Client: The target is large ribosomal subunit protein uL18 from Candidatus Dojkabacteria bacterium: MAHKKEVRRIRRKKYIRKKLSGTSERPRIFVYKSNKYLLVGVADDVTGKVLMSKRTSKDLKRAKEIGIEIGKELKKKKVTTAVFDRSGYVYHGRVQAVADGVRESGIQM

The starting minibinder is: GPSVEEQLMELLFQIQREPDPRWKRILQQEVQRMLDEAEDGSEEDLQRILAKLQRLYEEARRRRRERQ

Predicted starting complex, target first:
């Protein structure tokens, strides 16, 4: 068995990666943001596939509408939970608006 | 076959999962630069982004194989 300190570090790192990992039943919503666009993807990290994607402008109202649309599509697939991955961006503005829209659609995050 | 947007999102997904932290940083910086330079996120913009990122990602994968 490795040193106790090394074993704890390995376990902690593995747990963090699983926490932000998506599945078909609880997919991961990820983002890429620019000054003018937000690209939003929904992924299953187990199968390595993107399940759906959306684009939105810099408009906060449109970003929230995209979140609602994602939630509706997930519910059509009988998916009611997701994990939101802010993807290294600040959880604010359009990033937060997408997450708020997904929650308002009834998806548990 | 998959649309330009779908292919781009698949690639961006793979870039997020890049195991080499140096190449992940390089690829993410280039993604950010190209997204910030794009004017309206049109199909043409996405295609240009996709083509360039595919080349960079392919190079990153090639260099990983050379170090193994």
């Amino acid at each position: 068995m490795a040193h106790k300190k090394e074993v704890r570090r390995i376990r902690r790192k593995k747990y963090i990666r699983k926490k932000l990992s998506g599945t078909s039943e609880r997919p991961r919503i990820f983002v890429y943001k620019s000054n003018k666009y937000l690209l939003v993807g929904v992924a299953d990290d187990v199968t390595g596939k993107v399940l759906m994607s959306k684009r939105t402008s810099k408009d906060l109202k449109r970003a929230k509408e995209i979140g609602i649309e994602i939630g509706k599509e997930l519910k059509k697939k009988k998916v009611t939970t997701a994990v939101f991955d802010r993807s290294g961006y600040v959880y604010h503005g359009r990033v937060q608006a997408v997450a708020d829209g997904v929650r308002e659609s009834g998806i548990q995050m | 076959g998959p649309s330009v947007e779908e292919q781009l999102m698949e690639l961006l997904f793979q870039i997020q999962r890049e195991p080499d932290p140096r190449w992940k940083r390089i690829l993410q910086q280039e993604v950010q630069r190209m997204l910030d330079e794009a004017e309206d996120g049109s199909e043409e913009d996405l295609q240009r982004i996709l083509a360039k990122l595919q080349r960079l990602y392919e190079e990153a994968r090639r260099r990983r194989r050379e170090r193994q």

Consultant: All structures and binding changes here are computed predictions, not measurements.

Client: What if the binder changes methionine 9 to asparagine, glutamate 10 to methionine, glutamine 32 to isoleucine and aspartate 40 to phenylalanine?

Consultant: That mutant ranks far worse and cannot be placed reliably. Originally, Met9 rests against target Phe30, Leu39, Val40 and Ser53, while binder Glu10 and Gln32 make hydrogen bonds. Losing any of these could contribute.

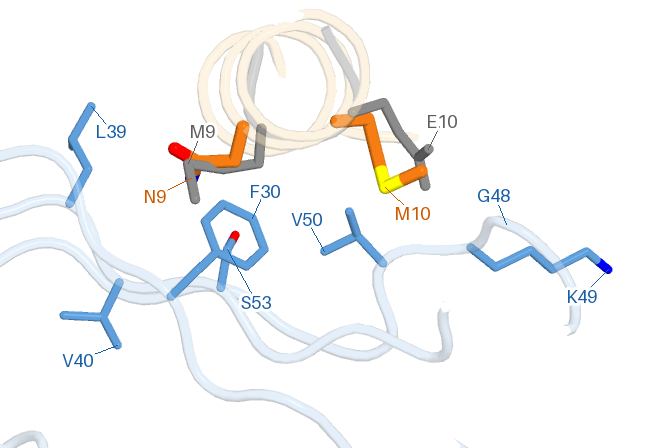
Methionine 9 to asparagine and glutamate 10 to methionine, overlaid on the earlier pose, with old side chains gray, new ones orange and target residues, including Phe30 and Val50, blue. Each close-up shows one of several predicted models, with close polar atoms joined by dashes; some don't hold up in repeat predictions, and the text doesn't count them.

Client: And glutamate 5 to threonine, phenylalanine 13 to methionine, isoleucine 15 to lysine and alanine 38 to glutamine?

Consultant: The calculation strongly disfavors it. Met13 lacks the ring's contacts with target Phe30, Asp45 and Lys49, and Gln38 only grazes target Tyr37. Thinner packing is a plausible cause.

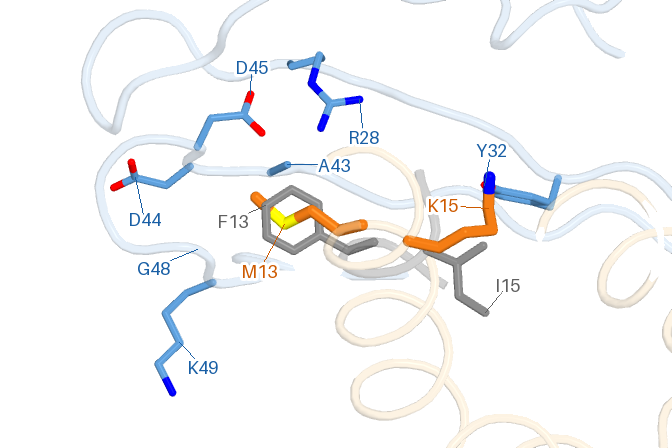
Phenylalanine 13 to methionine and isoleucine 15 to lysine, with target Tyr32, Ala43 and Asp45.

Client: What about aspartate 36 to glycine?

Consultant: It ranks worse. A hydrogen bond to the target's Asn35 backbone disappears, as does binder Gln32's bond to target Lys33. Glycine may loosen the second helix.

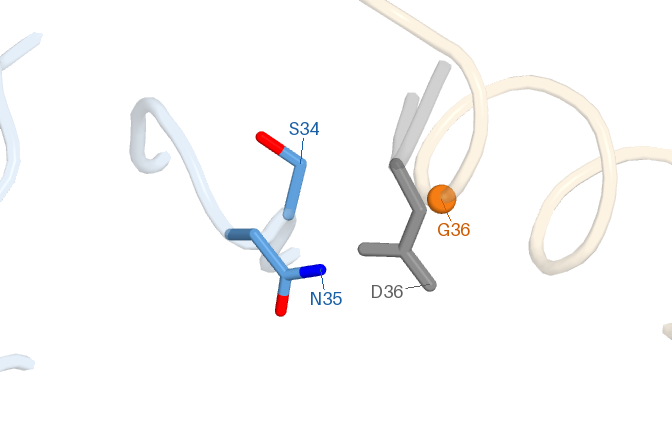
Aspartate 36 to glycine, beside target Ser34 and Asn35.

Client: Arginine 48 to valine?

Consultant: The ranking hardly moves, so the edit is not kept. Neither side chain, on the third helix, steadily touches the target.

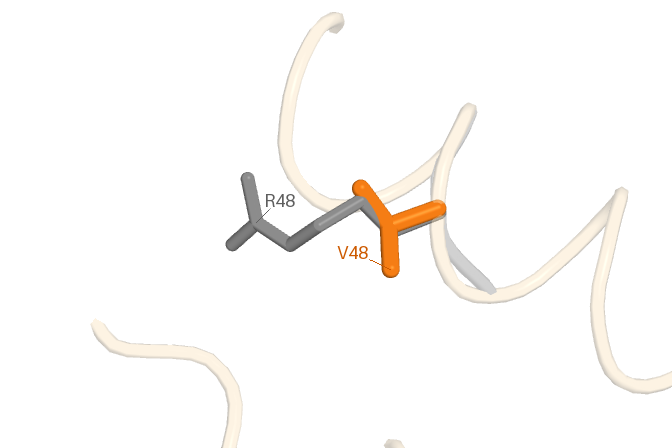
Arginine 48 to valine, with the old binder overlaid on the new pose and no target residue nearby.

Client: Glutamate 5 to phenylalanine?

Consultant: This mutant is predicted to bind more tightly and becomes the working design. Glutamate, on the first helix, only brushes target Ser53, Lys54 and Arg55, whereas the ring lies against that strand, probably burying more surface. Binder Gln32 also gains packing against target Tyr89.

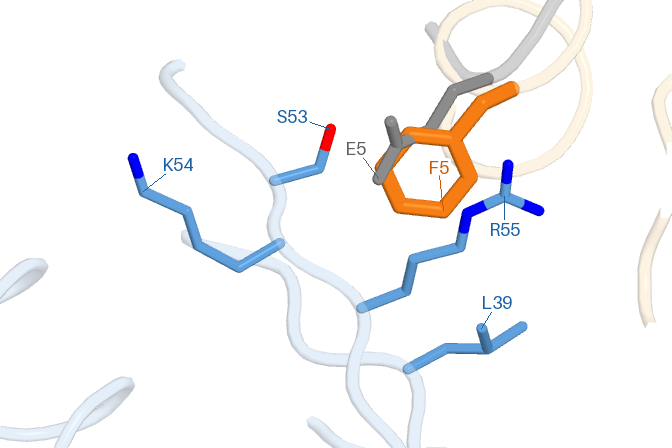
Glutamate 5 to phenylalanine, beside target Ser53, Lys54 and Arg55.

Client: Leucine 35 to serine?

Consultant: Predicted binding is weaker. Leucine nestles against target Tyr32 and Tyr37, and serine seems too small and polar to cover those rings. Binder Gln28 also loses its hold on target Tyr32.

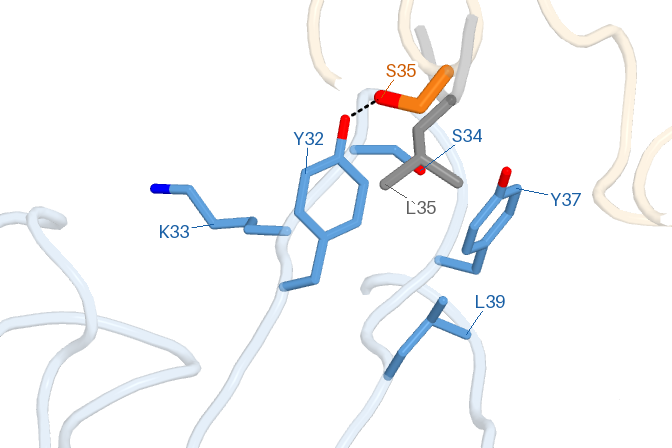
Leucine 35 to serine, beside target Tyr32 and Tyr37.

Client: How about glutamine 28 to glutamate, leucine 35 to isoleucine, glutamate 39 to aspartate and glutamate 43 to aspartate?

Consultant: The calculation favors the set, and all four join the working design. Asp39 and Asp43 form salt bridges with target Lys36 and Arg55, respectively. Ile35 preserves the tyrosine packing, and Glu28 still hydrogen-bonds to target Tyr32. Charge pairing may explain the gain, though no edit is isolated.

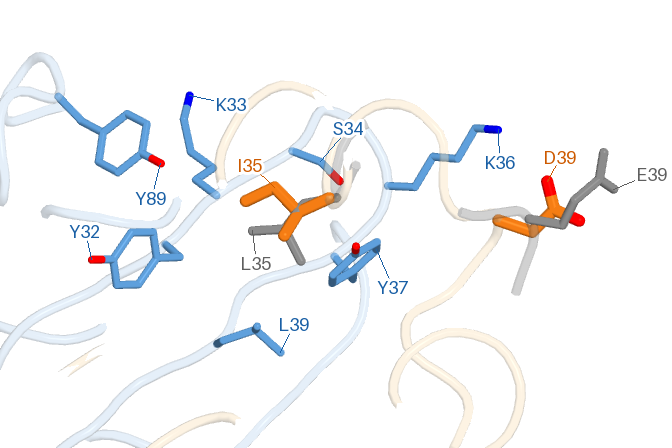
Leucine 35 to isoleucine and glutamate 39 to aspartate, with target Tyr32, Lys36 and Tyr37.

Client: Glutamate 6 to tyrosine, methionine 9 to arginine, glycine 41 to phenylalanine and leucine 46 to threonine?

Consultant: It ranks far worse, with no dependable pose. Arginine would bring charge into Met9's largely hydrophobic site, and replacing Gly41 and Leu46 may disturb their contacts with target Arg55.

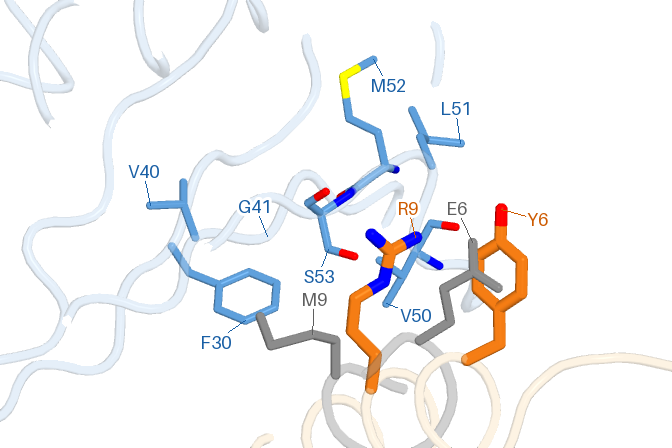
Methionine 9 to arginine and glutamate 6 to tyrosine, overlaid on the earlier pose near target Phe30, Val40 and Ser53.

Client: Glutamate 6 to glutamine, arginine 17 to aspartate, valine 31 to isoleucine and alanine 38 to serine?

Consultant: Much weaker binding is predicted, despite new hydrogen bonds from Gln6 and Ser38. Position 31 loses contact with target Tyr32, and position 17 with target Asp45, which might repel the new aspartate.

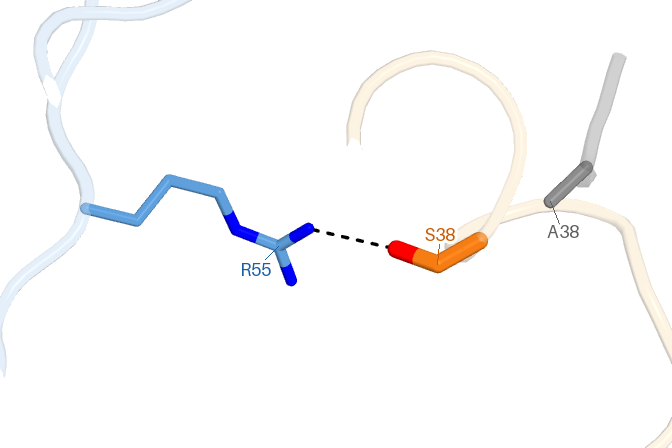
Alanine 38 to serine near target Arg55, with the old binder overlaid on the new pose.

Client: What does arginine 17 to glutamine do?

Consultant: It ranks about level, and arginine stays. The hydrogen bond to the target's Asp45 backbone is lost, so that bond appears dispensable.

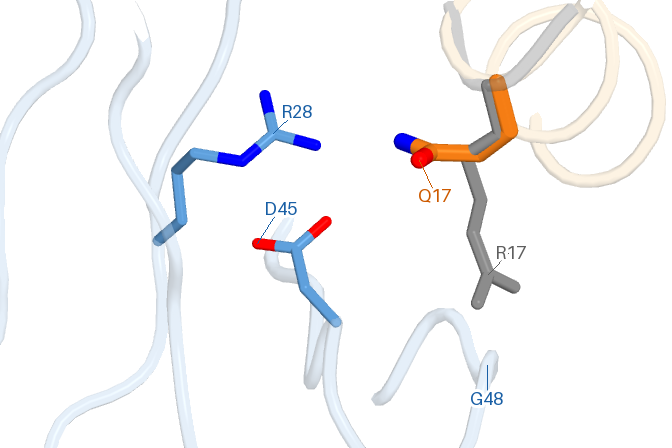
Arginine 17 to glutamine, near target Arg28 and Asp45.

Client: Glutamate 10 to glutamine?

Consultant: Predicted binding is essentially unchanged, so glutamate remains. Packing against target Val50 gives way to hydrogen bonds with the target backbone at Gly48 and Val50, apparently an even trade.

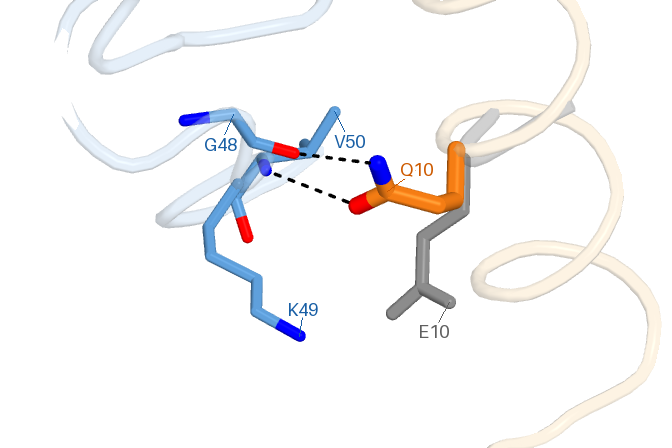
Glutamate 10 to glutamine, beside target Gly48 and Val50.

Client: Glutamine 16 to asparagine, arginine 17 to methionine, aspartate 39 to glutamate and aspartate 40 to glutamate?

Consultant: This mutant is strongly disfavored by the calculation. The shorter Asn16 still bonds to target Arg28 but leaves target Phe30, and Glu39 lacks the salt bridge to target Lys36. Side-chain length may matter at both sites.

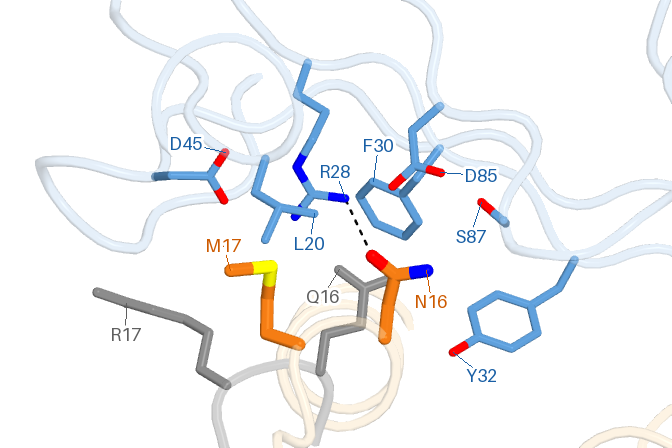
Glutamine 16 to asparagine and arginine 17 to methionine, with target Arg28, Phe30 and Asp45.

Client: Phenylalanine 5 to tyrosine, leucine 8 to isoleucine, phenylalanine 13 to leucine and aspartate 39 to serine?

Consultant: Together they rank far worse. Tyr5 retains the ring's packing, but Leu13 misses target Asp45, binder Ile35 leaves target Tyr37, and both salt bridges vanish. These losses probably outweigh several new hydrogen bonds.

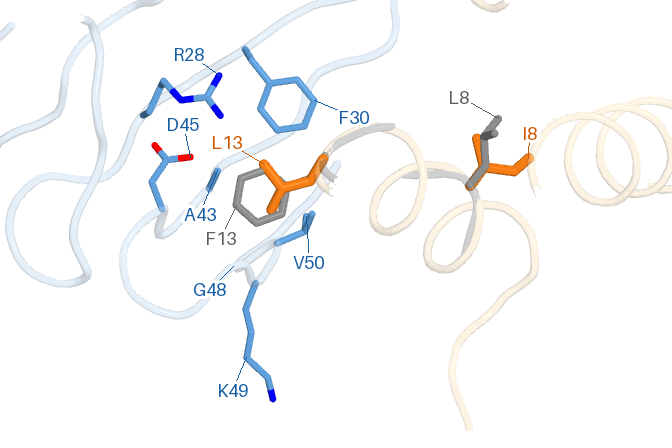
Phenylalanine 13 to leucine and leucine 8 to isoleucine, with target Ala43, Asp45 and Val50.

Client: Phenylalanine 13 to histidine, glutamine 16 to phenylalanine, arginine 17 to leucine and aspartate 40 to histidine?

Consultant: The calculation disfavors it. His13 keeps most of the packing and adds hydrogen bonds, but Phe16 cannot reproduce glutamine's bonds to target Arg28 and Tyr32, which may be part of the cost.

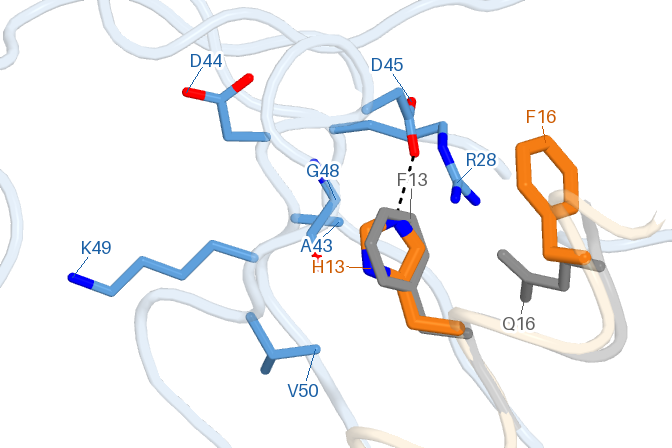
Phenylalanine 13 to histidine and glutamine 16 to phenylalanine, with target Arg28, Asp45 and Gly48.

Client: Phenylalanine 5 to alanine, methionine 9 to glycine, leucine 12 to serine and glutamate 28 to leucine?

Consultant: It is predicted to bind far more weakly, and its placement is uncertain. Three large hydrophobic side chains shrink, presumably stripping the first helix of much of its grip, and Leu28 cannot replace the hydrogen bond to target Tyr32.

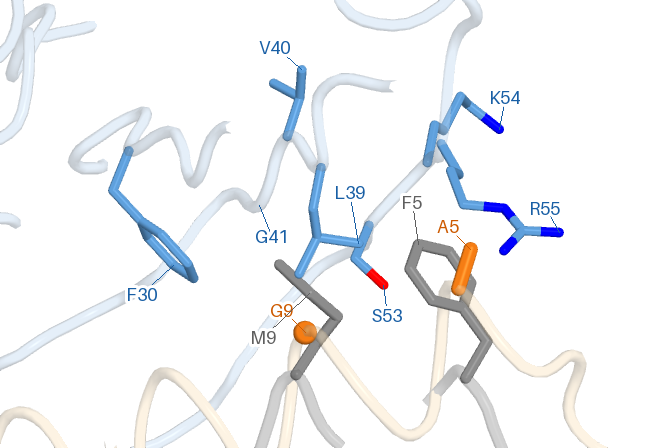
Methionine 9 to glycine and phenylalanine 5 to alanine, overlaid on the earlier pose near target Phe30, Leu39 and Ser53.

Client: Aspartate 36 to asparagine?

Consultant: The result is a near tie, leaving the working design unchanged. Both residues only skim target Lys33 and Ser34. Charge seems unnecessary here, which fits the idea that glycine's penalty comes from flexibility.

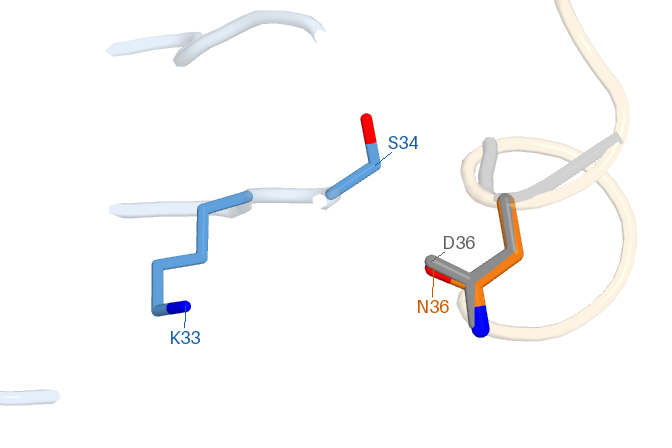
Aspartate 36 to asparagine, beside target Lys33 and Ser34.

Client: Glutamine 32 to methionine?

Consultant: That edit ranks far worse. Methionine touches target Lys33 and Ser34 but loses the hydrogen bonds to the target's Lys33 backbone and Tyr89. The pose shifts, and binder Gln16 and Ile35 lose contacts with target Tyr32, suggesting that glutamine's amide helps position the binder.

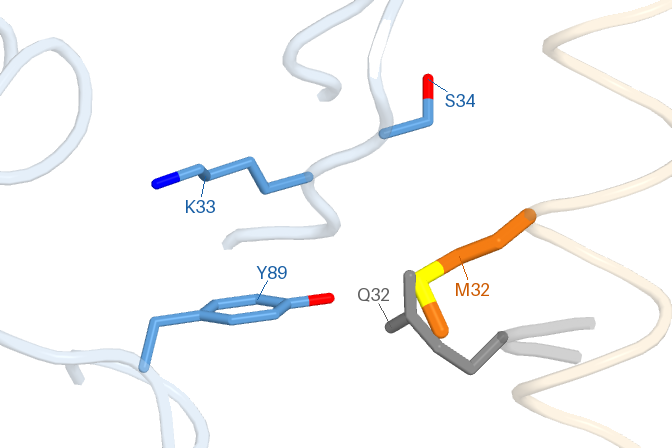
Glutamine 32 to methionine, beside target Lys33, Ser34 and Tyr89.

Client: Which design is best overall?

Consultant: The working design, which ranks far better than the start: GPSVFEQLMELLFQIQREPDPRWKRILEQEVQRMIDEADDGSDEDLQRILAKLQRLYEEARRRRRERQ

It carries glutamate 5 to phenylalanine, glutamine 28 to glutamate, leucine 35 to isoleucine, glutamate 39 to aspartate and glutamate 43 to aspartate.

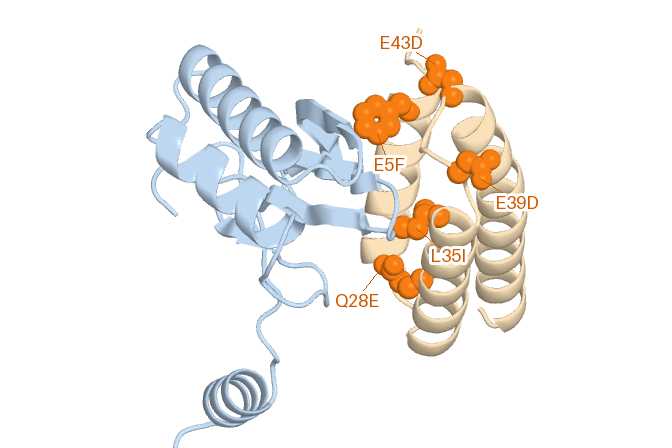
The final complex, with the target pale blue, the binder pale orange and changed side chains as orange spheres.

Client: So what does this target want from a binder?

Consultant: The predictions favor large hydrophobic side chains along the first helix, with Phe5, Met9, Leu12 and Phe13 covering the target's strands, plus leucine or isoleucine at binder position 35 against target Tyr32 and Tyr37. They also favor hydrogen-bonding glutamines at binder positions 16 and 32, and aspartates at 39 and 43 facing target Lys36 and Arg55. Single edits support positions 5, 32 and 35; the rest is inferred from contacts and combined edits.

The calculation disfavors glycine at binder position 36, serine at 35, losing the amide at 32, and combinations that replace Met9 or Phe13. Extra hydrogen bonds do not guarantee tighter predicted binding, especially when packing is lost.